Student: Which surface of the target, the bacterial ATPase P, does this minibinder cover?

The target sequence is: MITASVPGWGDLSIEYLLIDFNGTAAYDGKFKERVPALLAEISKQAKVIVITADTYGTVEKETAAAGLSVVTVDESESGEDKARVVRELGPEKVAAIGNGANDAAMFREAALGIAVIGEEGCATSALKEADVVVTDVVRALEMFLHPERLVATLRD

The starting binder is: SEEEKKERHKKKVMEHPEEYSEILMEMGKEYGIDEKIAEYYINNLLIYFILPIPGLHEKYLEEIESIENPAELKFAKDAYAKLEELLNQ

In silico complex, binder last:
Amino acid sequence: MITASVPGWGDLSIEYLLIDFNGTAAYDGKFKERVPALLAEISKQAKVIVITADTYGTVEKETAAAGLSVVTVDESESGEDKARVVRELGPEKVAAIGNGANDAAMFREAALGIAVIGEEGCATSALKEADVVVTDVVRALEMFLHPERLVATLRD
Amino acid sequence: SEEEKKERHKKKVMEHPEEYSEILMEMGKEYGIDEKIAEYYINNLLIYFILPIPGLHEKYLEEIESIENPAELKFAKDAYAKLEELLNQ
């Protein structure tokens, strides 16, 4: 469990990290450098789940090689399905990382939403619902290993 | 109903996750697959069983069929059936 007490914002007790694949954890169907190692380190304290709306034949191979759990949701209802996953896990226990419009609903429901403006950009609807924005997914992942960075960013 | 059954399964898995994991890991020893690979499939499977979301299990079962390694495919399918059997008791 990853915890932080953020003055003026709230308390975090994260048991689940949901991270989108394409455009967030991955580029061109492969995990970005350092991402698998950082997710493995975070897995020691929280359950890491790669959550994706589509299969291009690479997410299963990449997650299997990295030893990371994956949930694939229906592409036609991916935003609502991602939000349902957050609700079933317990919204107060969930942190979410993504870049797409279909991540906006899960950011709205999760205890912590982090938008990534990376190589594929970030939908403005996702930005509006996020609590934190980063320009490199590695920085987002490092916040879970160094929660004082989350506190410094979110404190009012 | 199917929804009520999946909610019962979620409840049982969340109460005893290590017990189910241990049973499935022991089962996996008979499939000639690497222990880390078996753990990967078991961890994925347990996550799906705590998500009683309509259509999600059907999509998971479809994705299992795309597994290229025959021993891994057989294990993933048999593990799903075994867990469902255990949870229906």
């Amino acid at each position: 469990m990853i915890t932080a007490s953020v003055p003026g914002w709230g308390d975090l007790s994260i048991e689940y990290l949901l991270i989108d694949f394409n455009g967030t954890a991955a580029y061109d169907g492969k995990f970005k450098e350092r991402v698998p190692a950082l997710l493995a380190e975070i897995s020691k304290q929280a359950k890491v789940i790669v959550i994706t709306a589509d299969t291009y034949g690479t997410v299963e191979k990449e997650t299997a090689a990295a030893g990371l759990s994956v949930v694939t949701v229906d592409e036609s209802e991916s935003g609502e399905d991602k939000a349902r996953v957050v609700r079933e896990l317990g919204p107060e226990k969930v942190a979410a990382i993504g870049n797409g419009a279909n991540d906006a609903a899960m950011f709205r429901e999760a205890a912590l939403g982090i938008a990534v403006i990376g190589e594929e950009g970030c939908a403005t609807s996702a930005l509006k619902e996020a609590d934190v924005v980063v320009t490199d997914v590695v920085r987002a992942l490092e916040m879970f290993l160094h929660p004082e960075r989350l506190v410094a960013t979110l404190r009012d | 109903s199917e929804e009520e059954k999946k909610e019962r399964h979620k409840k049982k898995v969340m109460e005893h996750p290590e017990e189910y994991s241990e049973i499935l890991m022991e089962m996996g020893k008979e499939y000639g697959i690497d222990e880390k690979i078996a753990e990967y499939y078991i961890n994925n499977l347990l996550i799906y069983f705590i998500l009683p979301i309509p259509g999600l299990h059907e999509k998971y079962l479809e994705e299992i069929e795309s597994i290229e390694n025959p021993a891994e495919l057989k294990f993933a399918k048999d593990a799903y059936a075994k867990l469902e059997e255990l949870l229906n008791q």

Tutor: It covers a stretch of strand and loop from the target's L68 to D74, plus neighbouring strands and the helices on either side. One helix presents E60, T63 and A64, and the other R84, V85, E88 and L89. Nonpolar side chains such as I49 and V71 lie among charged and polar groups. Every structure and outcome here is a computed prediction, with no experimental check behind it.

Student: The first step changes the binder's E to R at position 7. What happens?

Tutor: That edit is predicted to strengthen binding. In the binder's first helix, E7 puts a negative charge close to the target's E88, whereas R7 forms a salt bridge with it. Trading repulsion for attraction probably explains the gain, even though the binder's I50 loses its packing against the target's L89. The design with R7 becomes the running best.

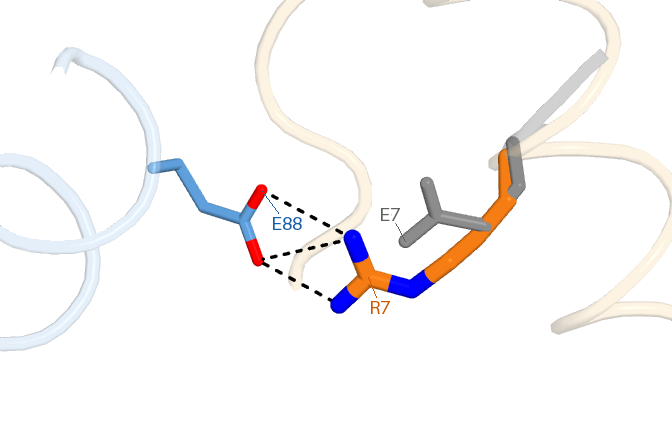
E to R at binder position 7 beside the target's E88, with the old side chain in gray, the new one in orange and target residues in blue. These views use one predicted model apiece and draw its polar contacts as dashes; the text counts only contacts that most of the models share.

Student: What about Y to N at position 48?

Tutor: It comes out far behind in the prediction. Y48, in the binder's third helix, rests against the target's V71 and hydrogen bonds to the backbone of T72. The much smaller N48 keeps no consistent contact. The binder also loses the hydrogen bond from Y40 to the target's T63 and the packing of L56 on the target's V73, so the tyrosine may help seat its neighbours. Y48 stays.

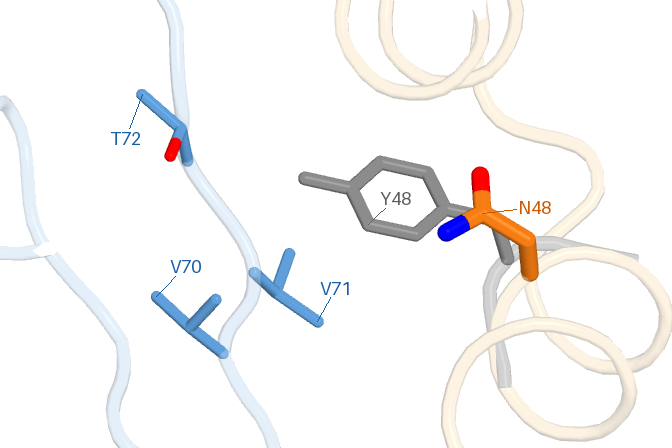
Y to N at binder position 48, with the target's V70, V71 and T72.

Student: And I to K at position 50, in the same helix?

Tutor: This is expected to enhance affinity. I50 only grazes the target's Y16, E88 and L89, while K50 hydrogen bonds to Y16. The binder's K59 also picks up packing against the target's V73 and D74. A long side chain with a polar tip seems more useful here than a nonpolar one with little to cover. K50 joins R7 in the running best.

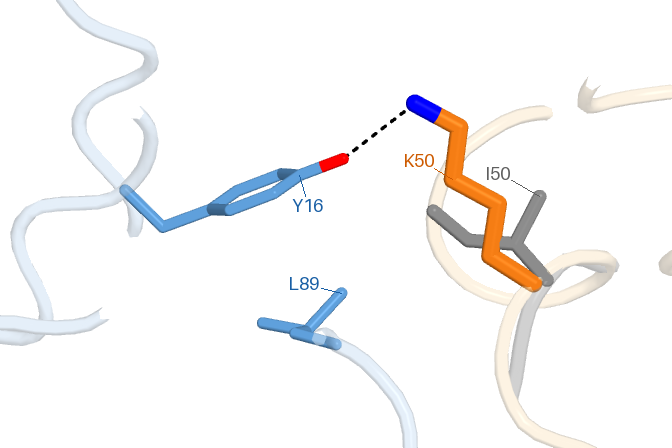
I to K at binder position 50, with the target's Y16 and L89.

Student: How does K to M at position 10 fare?

Tutor: The prediction puts it behind the running best. From the first helix, K10 makes a salt bridge with the target's E88 and a hydrogen bond to that residue's backbone. Methionine has a similar shape but neither the charge nor the donor group, and it finds no lasting contact. The binder's K59 also shifts from the target's V73 and D74 to T55. Losing the hold on E88 is the likely cost, and K10 is kept.

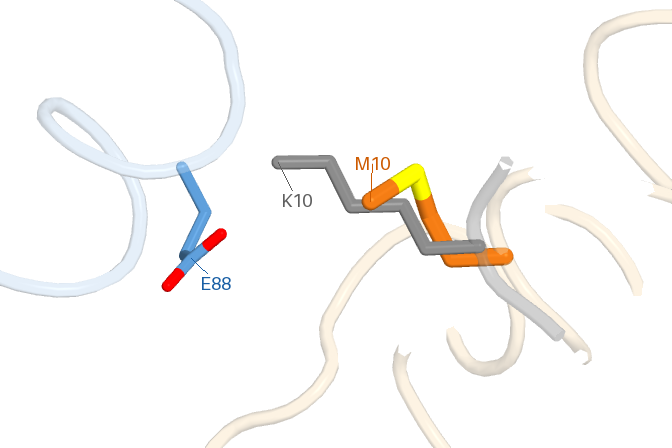
K to M at binder position 10, with the target's E88.

Student: What does Y to N at position 48 do now that K50 is present?

Tutor: Again, it is predicted to weaken binding greatly. This time N48 hydrogen bonds to the backbone of the target's V70, in place of the tyrosine's contacts with V71 and T72. The binder's I47 moves from the target's K47 to V71, and its E63 gains a hydrogen bond to T72, but R7 and I53 both lose their contacts with the target's E88. A small polar group apparently cannot stand in for the ring, even when it finds a partner. The edit is dropped.

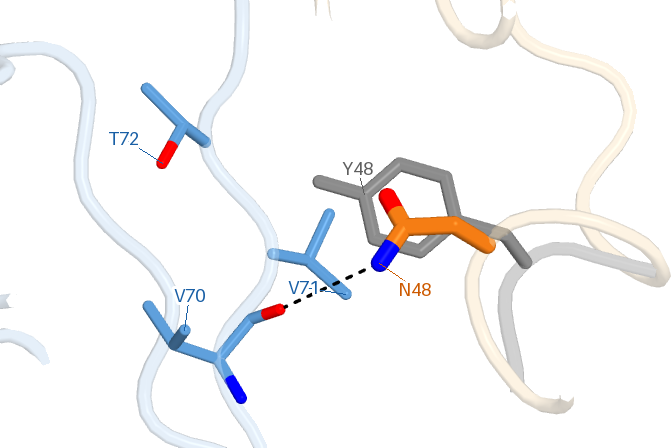
Y to N at binder position 48, with the target's V70, V71 and T72.

Student: Next is P to R at position 52.

Tutor: Expected affinity is sharply reduced. P52 sits in the loop after the binder's third helix and lies against the target's E88. R52 makes a salt bridge to that glutamate, but R7 and K10 lose theirs, and K10's backbone hydrogen bond goes too. The newcomer may compete for a charge that is already well paired, and removing proline may loosen the loop. The running best retains P52.

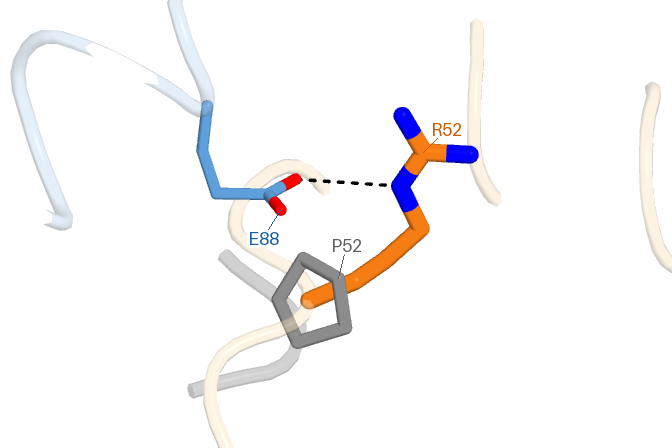
P to R at binder position 52, with the target's E88.

Student: What follows from I to F at position 53, next along the loop?

Tutor: That design comes out behind in the prediction. Both I53 and F53 pack against the target's R84, V85 and E88. The difference shows nearby, where the binder's K10 and P52 lose their contacts with E88. Perhaps the larger ring nudges the binder out of place, so I53 remains.

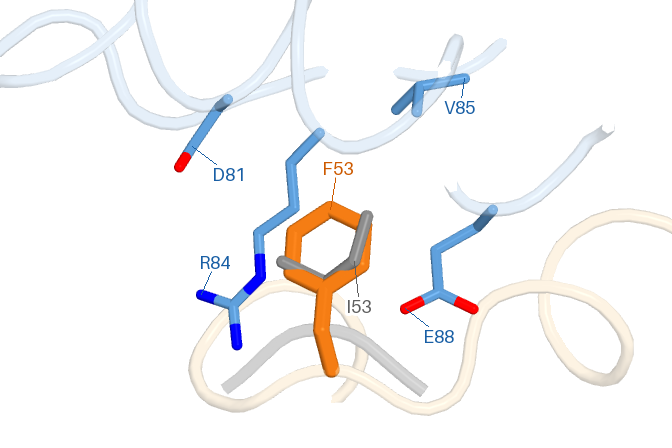
I to F at binder position 53, with the target's D81, R84, V85 and E88.

Student: And N to Y at position 43?

Tutor: Binding is predicted to be much weaker. N43, in the third helix, makes only glancing contact with the target's K47 and S69. With Y43, the binder's placement is too uncertain to describe new contacts. The ring might not fit, but the contacts cannot settle the cause. The edit is not carried forward.

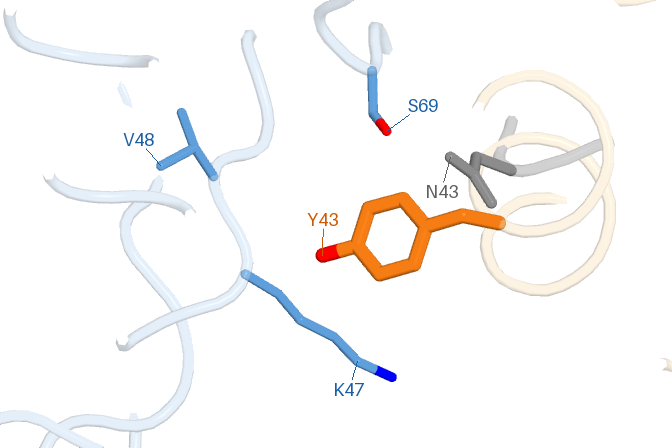
N to Y at binder position 43, with the target's K47, V48 and S69.

Student: What about K to P at position 10?

Tutor: It is expected to reduce affinity by a large margin. Like methionine, proline cannot reproduce the lysine's salt bridge and hydrogen bond to the target's E88, and it makes no stable contact. Here the binder's R7 and I53 lose their contacts with E88 as well. Proline tends to disrupt helices, which could account for the heavier penalty. K10 stays.

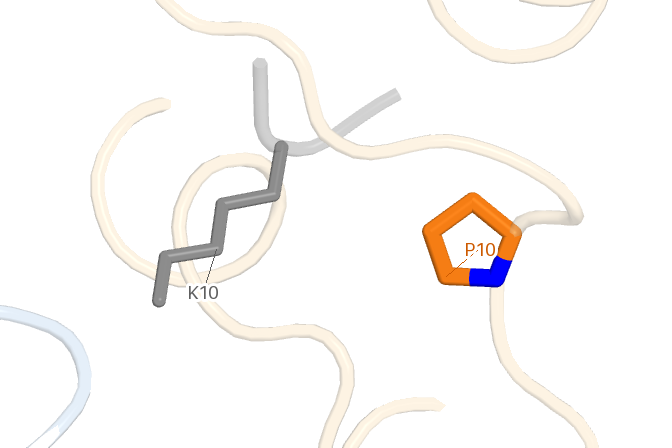
K to P at binder position 10, with the old binder laid onto the new pose and no target residue close enough to draw.

Student: One turn along that helix, how does M to W at position 14 do?

Tutor: It lands far behind in the prediction. M14 just brushes the target's Y16, while W14 packs against it, and no other contact is seen to go. The contacts do not explain this result, though it shows that added packing need not help. The running best keeps M14.

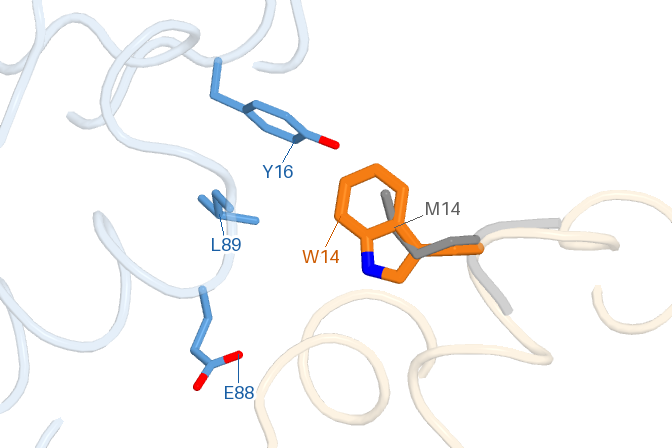
M to W at binder position 14, with the target's Y16, E88 and L89.

Student: What happens with E to K at position 63?

Tutor: This one comes out ahead in the prediction. In the binder's fourth helix, E63 sits near the target's E60, another negative charge. K63 forms a salt bridge with E60 and packs against both it and the target's T72. As at position 7, turning a like-charge pair into an opposite one is the likely benefit. The running best now carries R7, K50 and K63.

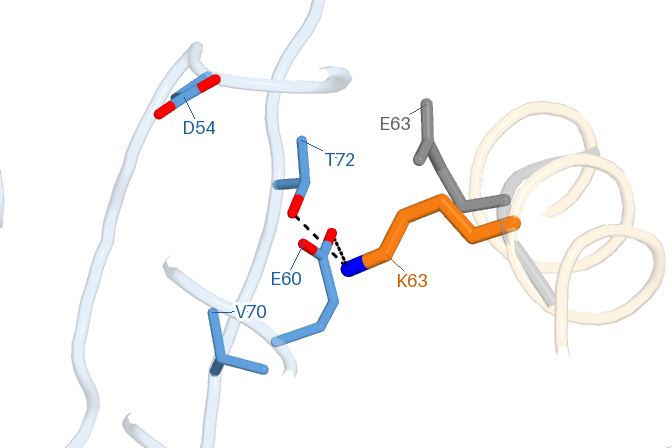
E to K at binder position 63, with the target's D54, E60, V70 and T72.

Student: And N to L at position 44?

Tutor: The edit is predicted to weaken binding severely. N44, in the third helix, hydrogen bonds to the backbone of the target's V70. Leucine is similar in size, but its side chain cannot make that bond, and the resulting complex has no reliable arrangement. This suggests that the polar contact helps position the binder. N44 is kept.

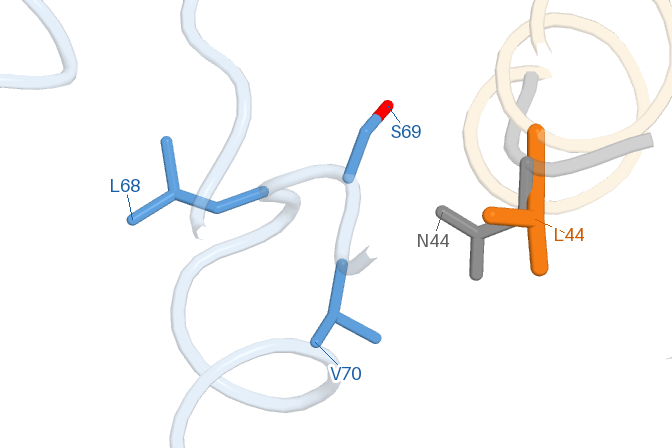
N to L at binder position 44, with the target's L68, S69 and V70.

Student: How about I to L at position 53?

Tutor: It is expected to reduce affinity greatly. I53 fits against the target's R84, V85 and E88, but with L53 the binder cannot be placed with confidence. Leucine is the same size as isoleucine and branches differently. Taken with phenylalanine, that hints that exact shape matters here, although no dependable contacts show why. I53 stays.

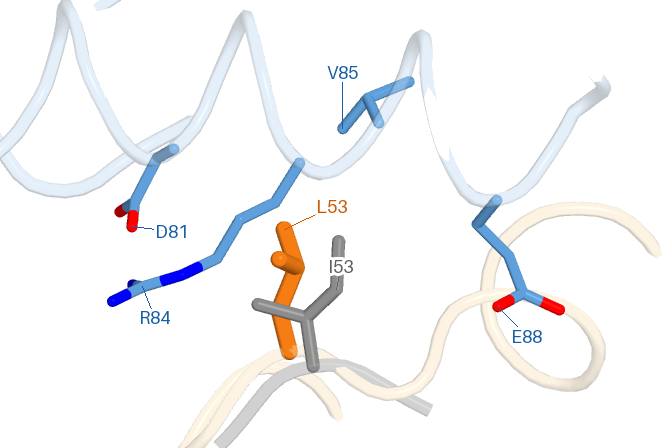
I to L at binder position 53, with the target's D81, R84, V85 and E88.

Student: What does Y to V at position 40 do?

Tutor: The prediction leaves it far behind. Y40, in the third helix, hydrogen bonds to the target's T63 and covers T63, A64 and L68. The short V40 has no hydroxyl and reaches only A64 and G67. Across the interface, the binder's R7 and K10 lose their bonds to the target's E88, so the tyrosine may steady the whole arrangement. The edit is discarded.

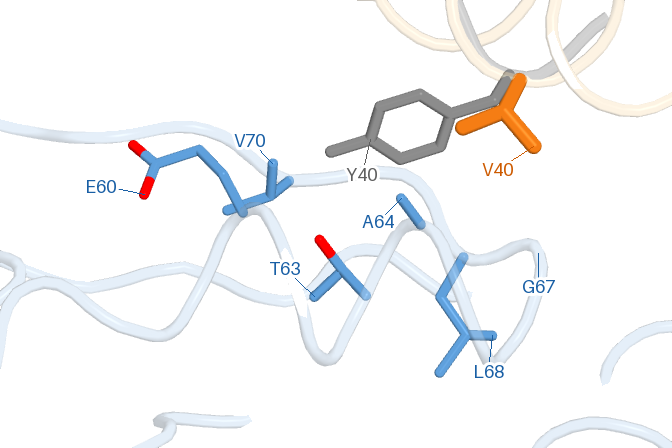
Y to V at binder position 40, with the target's E60, T63, A64, G67, L68 and V70.

Student: And N to Y at position 44?

Tutor: Much weaker binding is predicted. As with leucine, no trustworthy placement emerges. Tyrosine can donate a hydrogen bond, but its hydroxyl lies much farther out than the asparagine amide that meets the backbone of the target's V70. The site probably needs a compact polar group, and N44 remains.

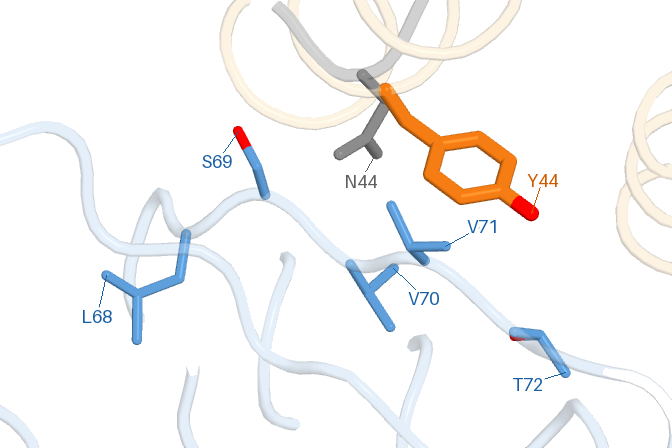
N to Y at binder position 44, with the target's L68, S69, V70, V71 and T72.

Student: Which design is best overall?

Tutor: The one combining E to R at position 7, I to K at position 50 and E to K at position 63. It comes out far ahead of the start in the prediction, with a confidently modelled interface.

Its sequence is: SEEEKKRRHKKKVMEHPEEYSEILMEMGKEYGIDEKIAEYYINNLLIYFKLPIPGLHEKYLEKIESIENPAELKFAKDAYAKLEELLNQ

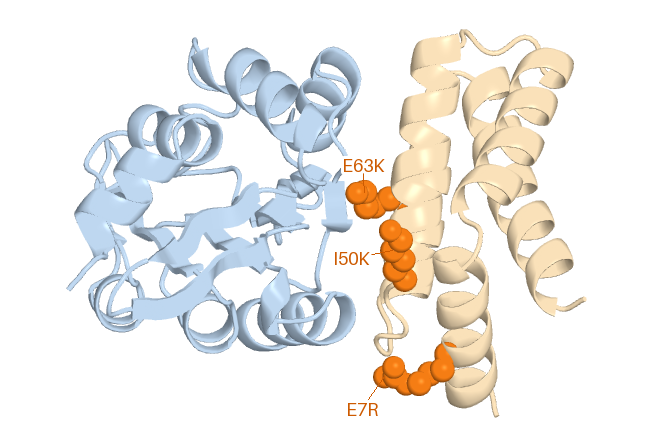
The whole final complex, with the target in pale blue, the binder in pale orange and the side chains that differ from the start as orange spheres.

Student: So what does this target want from a binder?

Tutor: The predictions favor positive side chains facing its glutamates, with the binder's R7 and K10 at E88 and K63 at E60, plus the long, polar-tipped K50 reaching Y16. They favor tyrosines at binder positions 40 and 48, which combine packing with hydrogen bonds, and a compact asparagine at 44 for the target's V70 backbone. In the binder's loop, they favor proline at 52 and isoleucine at 53. The binder's I47, L51, L56 and K59 add packing, though no edit tests them.

They argue against negative charges beside those glutamates, shrinking either tyrosine, removing the charge at position 10, replacing N44 or I53, and putting large rings at 14 or 43. They also disfavor arginine at 52, whose new salt bridge comes at the expense of existing ones.